A binder for this site on the DUF424 domain-containing protein from Candidatus Woesearchaeota faces a mixed chemical problem. Exposed strand edges offer backbone hydrogen bonds, while the side chains around them range from oily and aromatic to charged. Burying the oily groups can pay, but stripping water from the charged ones has a cost.

The structures and binding changes described here were all computed by a model, and none was measured.

Target sequence: MRLTKKELPGKRLLVTAIDAALAGRSFEEDDKVLDFSAGFFAGADATPDEIIAAVKLAHHAIVAGEKTIALVEEKIGLSSVKKIDGIPYAILVEA

Starting binder, a 90-residue minibinder: GNPLLSKKQVREKVKKVNQLKYELDPDLKLAQQVPSNPDDDSWVFLFGPKNDDSVYLLTIDREGVEAEASVDADPKIFEKLEALVEKVRQ

Predicted structure:
Amino acid sequence: MRLTKKELPGKRLLVTAIDAALAGRSFEEDDKVLDFSAGFFAGADATPDEIIAAVKLAHHAIVAGEKTIALVEEKIGLSSVKKIDGIPYAILVEA
Amino acid sequence: GNPLLSKKQVREKVKKVNQLKYELDPDLKLAQQVPSNPDDDSWVFLFGPKNDDSVYLLTIDREGVEAEASVDADPKIFEKLEALVEKVRQ
Repeated sequence: MRLTKKELPGKRLLVTAIDAALAGRSFEEDDKVLDFSAGFFAGADATPDEIIAAVKLAHHAIVAGEKTIALVEEKIGLSSVKKIDGIPYAILVEA
Repeated sequence: GNPLLSKKQVREKVKKVNQLKYELDPDLKLAQQVPSNPDDDSWVFLFGPKNDDSVYLLTIDREGVEAEASVDADPKIFEKLEALVEKVRQ
């Protein structure tokens, strides 16, 4: 799995967590885009525990791919899983 | 306060952002443009430059249009994003 973390103002965290197979790929359907081809969105290798710790801390998280979605749904729970070009994803936003 | 936007009005603002986003910095890449909730009345746009790790976030929901940027963002690029937000709010 691949993980990206970025600091937002106020010590908030933006997280992207994806299946390793999605790194370097781009997905589009109608007016929707998920693009993991840019370097910082491809992320770095991360363990399941690192993924879950980051997603729990995130103020804005994007999780994508069957393996990553299954992990996050099991350990945290997800209210909505959507698809774009057959790729499952979810957005988690904390106020 | 301001009345909430309808689902149709949210989609109209999404279309307006989609038309105007190419007026941003030419080195910004669109990484996300997706609905973020089950009803598709909240949308996320995430941009990043080609050459660094800064990120620029734009959200559209029934409460309106907001933008923010990572702490390492270029203020000149963020200023252009804020100007786009003002056009979309009108």

Each mutation was made in the binder, on the running best, and compared with that design.

## Trial 1: L46R

Let's talk about L46R, which replaced a second-strand leucine resting against target F41. It was predicted to hurt binding. The arginine reached target L14, F41 and I62, which probably left its positive charge in oily surroundings without a partner.

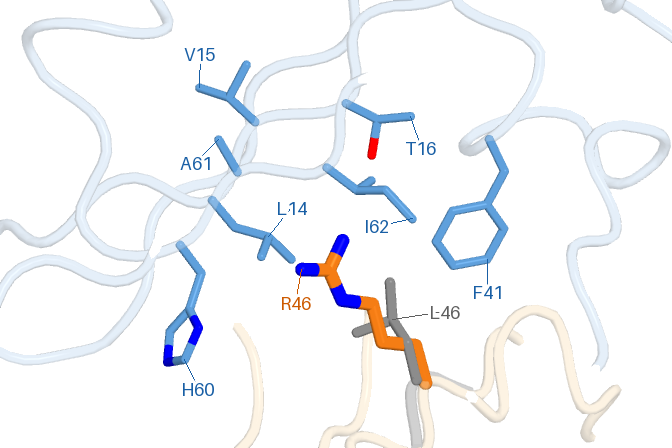
L46R near target L14, F41 and I62, with the old side chain gray, the new one orange and target residues blue. In every panel, a dashed line is a polar contact in that particular model; the text counts only contacts that most of the models share.

## Trial 2: V71Q

Binder V71, in a loop, hydrogen-bonded backbone to backbone with target E7 and lay against E7, L8 and P9. Our model estimated that V71Q left binding about the same. Yet the glutamine made no lasting contact, so the contacts did not explain the result. The starting design remained the running best.

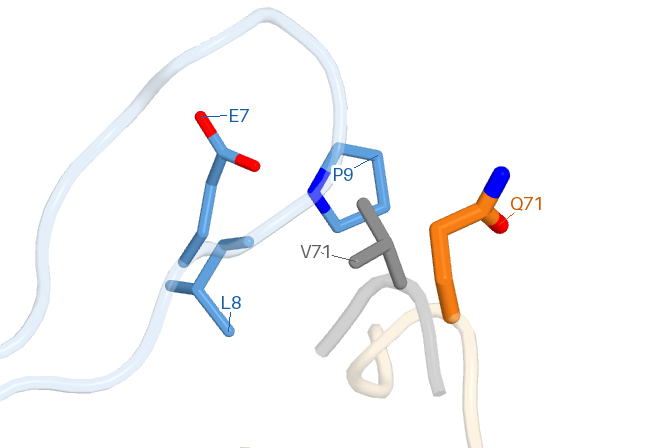
V71Q with target E7, L8 and P9.

## Trial 3: P35L

Binder P35, in the first strand, nestled against target K32 and K82, and its backbone hydrogen-bonded to target Y89. Once P35L was introduced, the predicted interaction weakened sharply. Leucine touched target Y89 and I91 instead, and the following loop lost its hydrogen bond to target K82 and its contact with S80. Proline's rigid ring may have held that stretch in place.

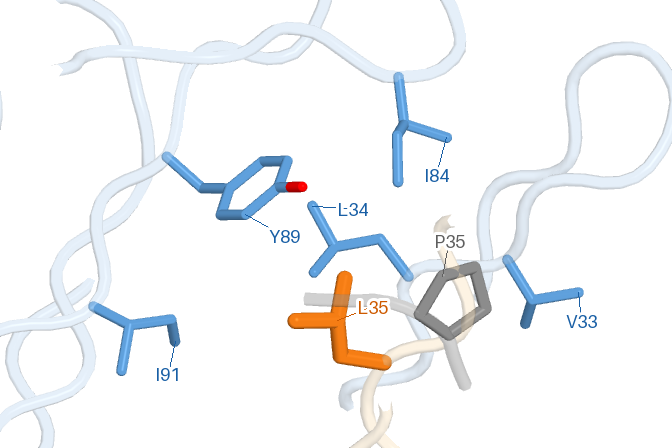
P35L near target Y89 and I91, with the old binder laid onto the new pose.

## Trial 4: A31E

Binder A31, in the first strand, shared a backbone hydrogen bond with target D35 and touched target F41. The predicted effect of A31E was roughly neutral. Glutamate kept both interactions while bringing a like charge near D35, suggesting that the backbone mattered more than the side chain here. It was not kept.

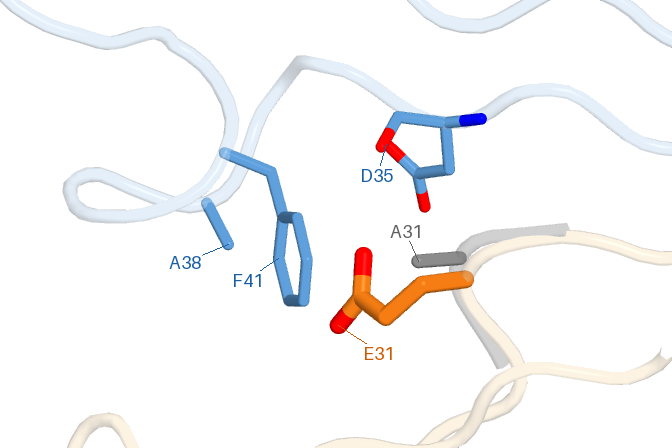
A31E with target D35, A38 and F41.

## Trial 5: D41T and V71T

Now for D41T and V71T. Binder D41 was a loop residue with no steady target contact, while V71 sat along target E7, L8 and P9. The pair was predicted to help binding and became the running best.

T41 still made no steady contact, and T71, close to valine in shape, preserved the old ones. Binder P38 gained a backbone hydrogen bond to target K82, which may have contributed. Neither mutation could be credited alone.

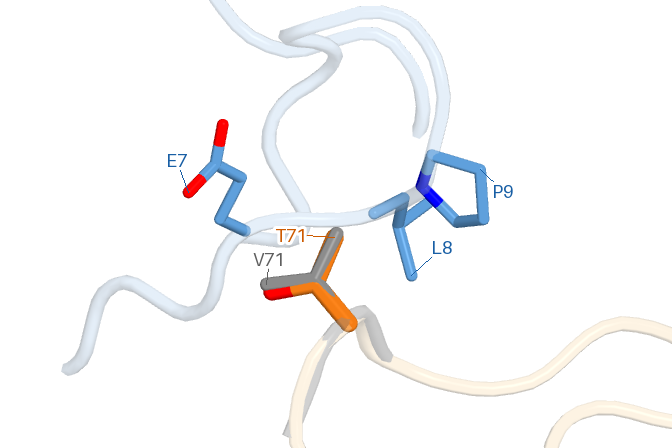
V71T with target E7, L8 and P9.

## Trial 6: Q32I

Binder Q32, in the first strand, lay against target L34 and I62. Our model estimated that Q32I boosted binding, and it was carried forward. Isoleucine touched target L34 and F41, while binder L46 now reached target F40 and I62. An oily, strand-favoring side chain probably suited this patch better than a polar amide.

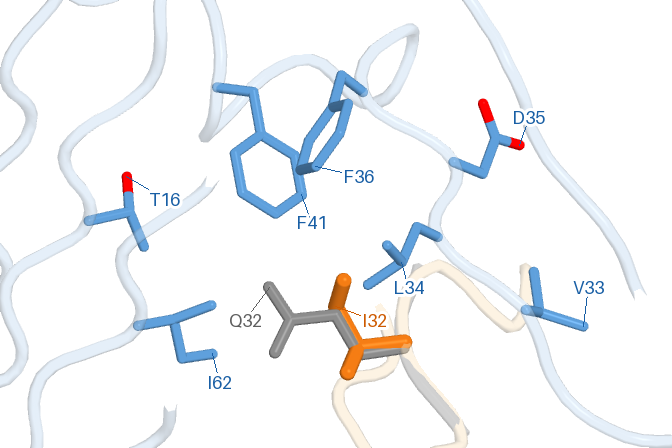
Q32I with target L34, F41 and I62.

## Trial 7: A69M and S70P

Binder A69, in the fourth strand, only grazed target L8 and P9, and the loop residue S70 brushed target K6, E7 and L8. With A69M and S70P introduced, the predicted interaction persisted largely unaltered, and neither was kept. Methionine stayed peripheral, while proline settled against K6 and L8. New backbone bonds to target G39 may have been offset by binder V55 leaving target K6 and L14.

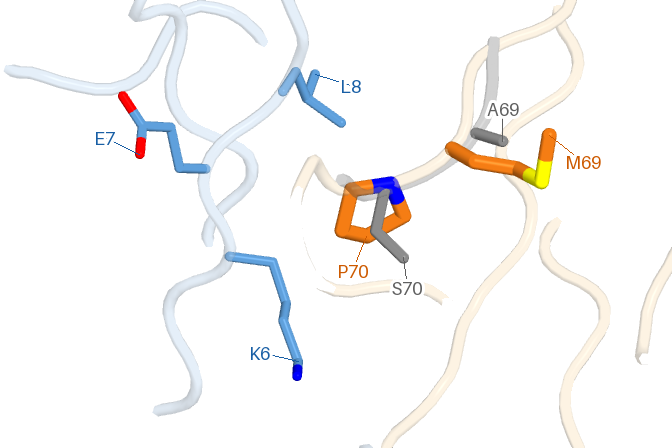
S70P and A69M with target K6, E7 and L8.

## Trial 8: N18D and A69V

Binder N18, in the first helix, had no steady target contact, and A69 skimmed target L8 and P9. The predicted effect of N18D with A69V was about neutral, so the running best stood. The aspartate brought a like charge near target D31, and valine remained marginal. Both positions seemed too peripheral to matter much.

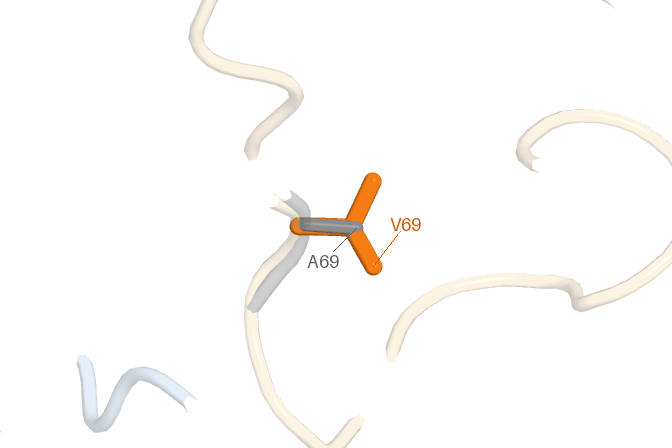
A69V, with no target residue close enough to be drawn.

## Trial 9: A31F and A69W

Consider A31F with A69W. Binder A31 now touched target F40 alongside its backbone bond to D35, and A69 was still on the fringe of target L8 and P9. The pair made little difference to predicted binding and was dropped. Phenylalanine kept the bond and spread across target D35, A38, F40 and F41, while tryptophan hardly engaged. Extra contact evidently did not guarantee a gain.

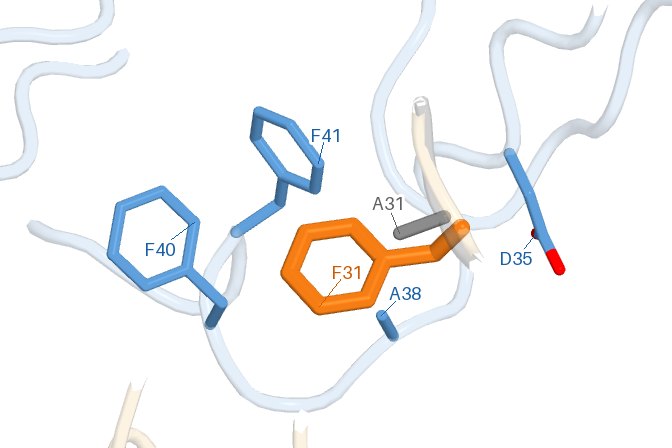
A31F with target D35, A38, F40 and F41.

## Trial 10: E68M and S70A

Binder E68, in the fourth strand, formed a salt bridge with target R12, and S70 lightly touched target K6, E7 and L8. Our model estimated that E68M with S70A hardly changed binding, and neither was retained. Methionine traded the bridge for contact with target L8 and P9, and alanine met K6. Nonpolar contact may have compensated for the lost charge pair.

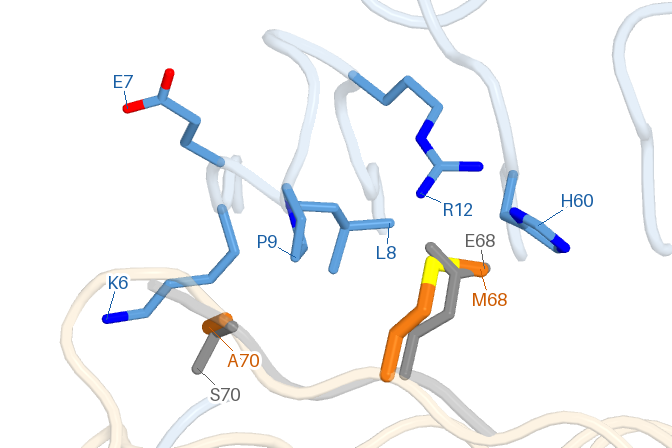
E68M and S70A with target K6, L8, P9 and R12.

## Trial 11: L46E

Binder L46 by now lay against target L14, F40 and I62. Once L46E was introduced, the predicted interaction stayed about as strong, leaving the running best in place. Glutamate gave up those contacts but hydrogen-bonded to target H60. That polar partner may explain why it was tolerated where arginine, in an earlier design, was not.

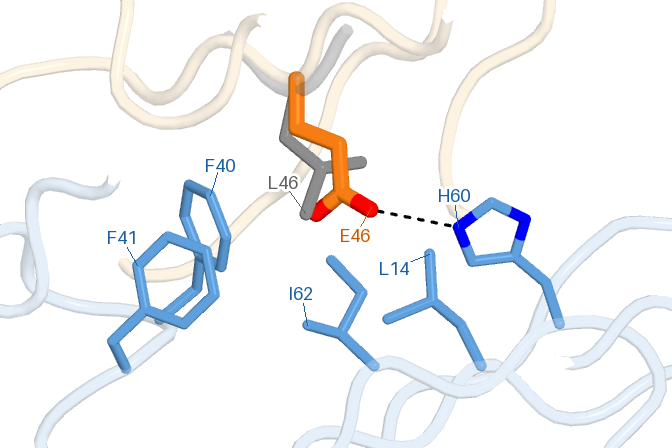
L46E with target L14, F40, H60 and I62.

## Trial 12: I32E

Binder I32 rested against target L34 and F41. The predicted effect of I32E was negative. Glutamate touched target L34 and I62, as the original glutamine had, and lost F41. Placing a charge among these oily residues was probably costly, consistent with isoleucine's advantage over glutamine.

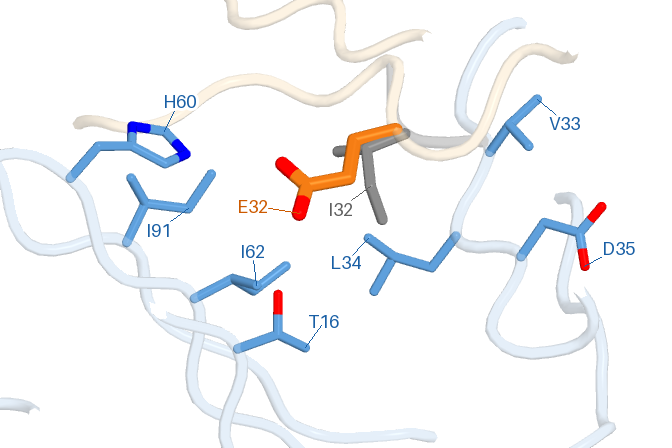
I32E with target L34, H60 and I62.

## Trial 13: A31T and E68W

Let's turn to A31T and E68W. Binder A31 held its backbone bond to target D35 and touched F40, while E68 paired with target R12. Predicted binding barely moved, and the pair was not kept. Threonine preserved the bond and touched target A38, and tryptophan lay against target L8 and H60. Again, the R12 salt bridge appeared replaceable.

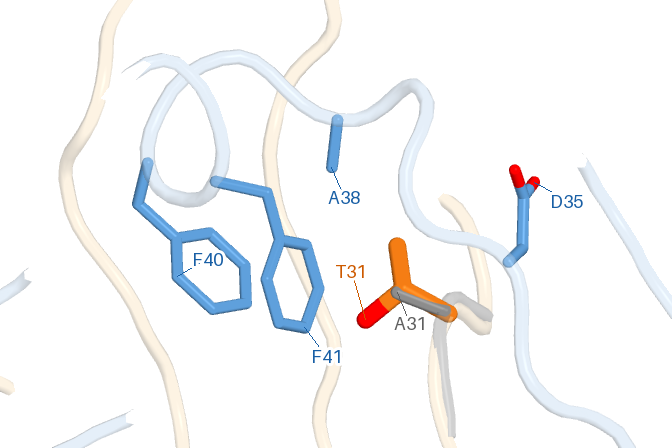
A31T with target D35, A38, F40 and F41.

## Trial 14: P35F and F47T

Binder P35 sat against target K32 and K82 with its backbone bonded to Y89, while F47, in the second strand, just brushed target F40. Our model estimated that P35F with F47T greatly diminished binding.

F35 still touched both lysines but lost the Y89 bond, and the following loop lost its contact with target S80 and its backbone bonds to K82. T47 remained marginal. The resemblance to P35L pointed toward position 35, though F47T may have contributed.

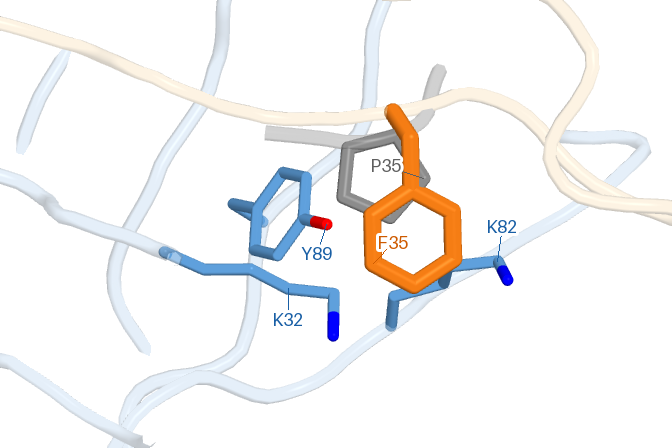
P35F with target K32, K82 and Y89.

## Trial 15: P35Y

P35Y changed the same proline alone, at its seat beside target K32, K82 and Y89. Once it was introduced, the predicted interaction weakened. Tyrosine kept the lysine contacts and the backbone bond, so lost contacts did not explain the decline. Proline's restraint on the backbone may have mattered in itself.

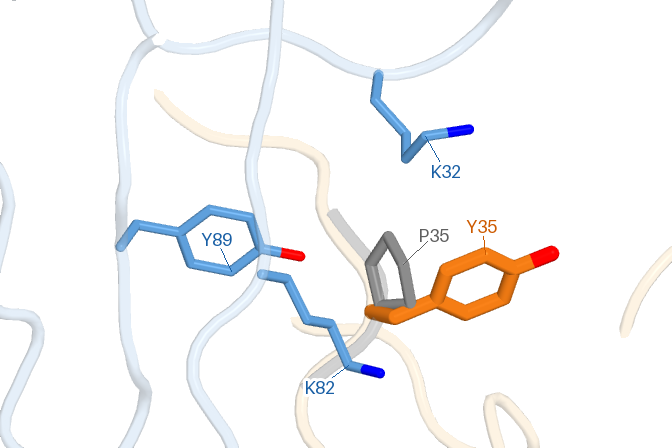
P35Y with target K32, K82 and Y89.

## Trial 16: T71I

Binder T71 shared a backbone bond with target E7 and lay along E7, L8 and P9. The predicted effect of T71I was strongly negative. The model could not place this variant on the target with confidence, so the cause remained uncertain. Size alone was a poor explanation, since glutamine had been tolerated here earlier.

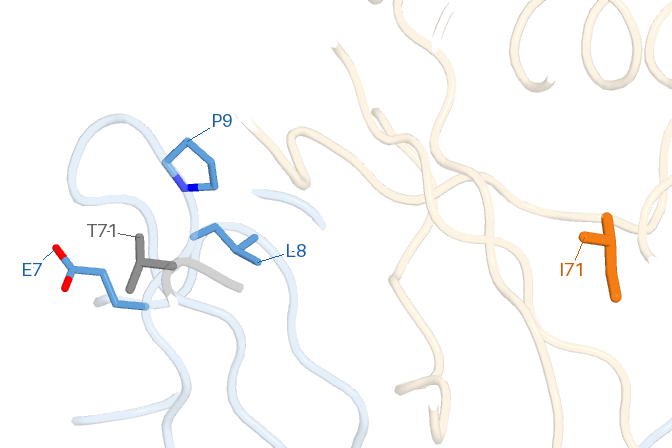
T71I near target E7, L8 and P9, with the variant laid onto the earlier design's pose.

## Trial 17: G48I

Let's talk about G48I, at a second-strand glycine that scarcely reached target F40. It was predicted to help binding and joined the running best. Isoleucine contacted target A38, F40 and F41, probably covering oily surface that glycine could not. Its branched side chain may also have steadied the strand.

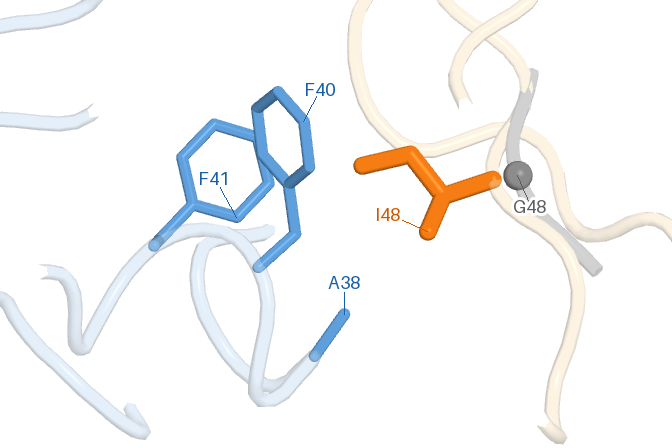
G48I with target A38, F40 and F41.

## Trial 18: L57K and S70E

Binder L57, in the third strand, leaned on target H60, and S70 touched target K6. Our model estimated that L57K with S70E left binding much the same, and neither was kept. Lysine hydrogen-bonded to H60 but approached the like-charged target R12. Glutamate formed a salt bridge with K6 as binder D72 lost its own, so the gains and losses plausibly cancelled.

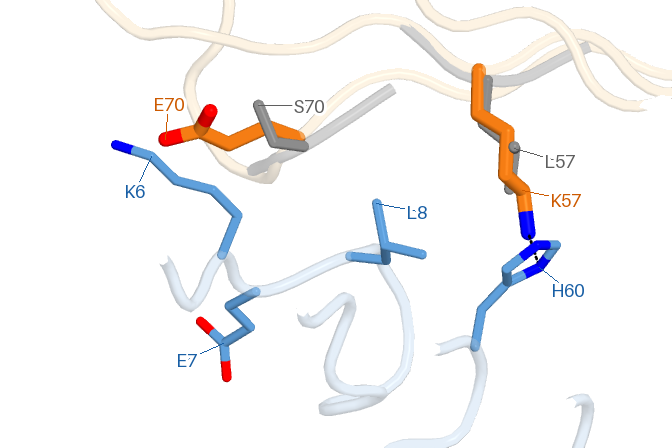
S70E and L57K with target K6, E7, L8 and H60.

## Trial 19: A31R and I32L

Binder A31 bonded to the backbone of target D35 and touched F41, while I32 contacted target L34, F41 and I62. With A31R and I32L introduced, the predicted interaction held roughly steady, and the running best stood. Arginine kept the backbone bond and added a salt bridge to D35, while leucine retained L34 and I62 but lost F41. Either both changes were minor or they offset each other.

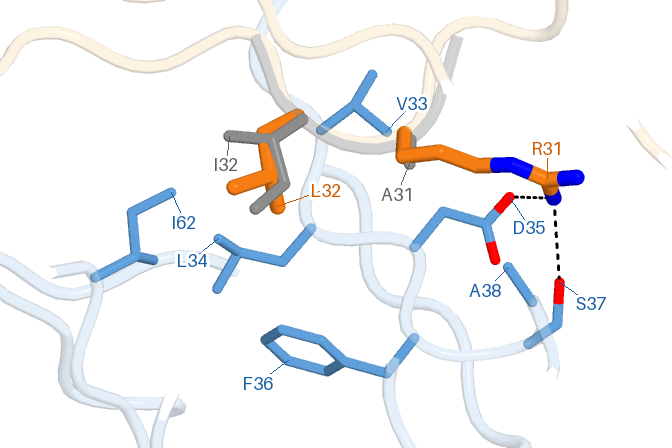
A31R and I32L with target L34, D35, A38 and I62.

## What this target wants

The best design came from trial 17 and carried Q32I, D41T, G48I and V71T. It was predicted to bind far better than the start, with a confidently modelled interface.

Final sequence: GNPLLSKKQVREKVKKVNQLKYELDPDLKLAIQVPSNPDDTSWVFLFIPKNDDSVYLLTIDREGVEAEASTDADPKIFEKLEALVEKVRQ

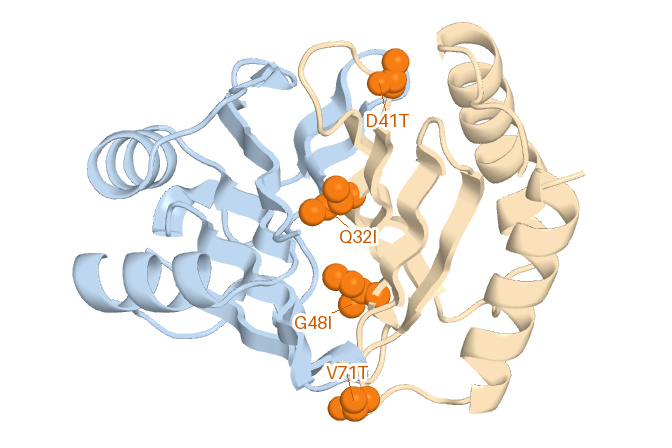
The final complex, with the target pale blue, the binder pale orange and side chains that differ from the start as orange spheres.

The predictions favored a first strand paired with the target's backbone, through binder positions 31 and 33 to target D35 and V33. They also favored oily side chains at binder 32 and 48, where isoleucines covered target L34, A38, F40, F41 and I62. Proline was preferred at binder 35, ahead of the loop that gripped target S80 and K82. At binder 71, threonine kept the backbone bond to target E7, though its predicted benefit was inseparable from D41T.

Binder positions 31 and 68 to 70 accepted varied side chains, and new salt bridges brought no clear predicted gain in the pairs tested. The changes to avoid, by these predictions, were replacing binder P35 or placing glutamate at 32, arginine at 46 or, for less certain reasons, isoleucine at 71.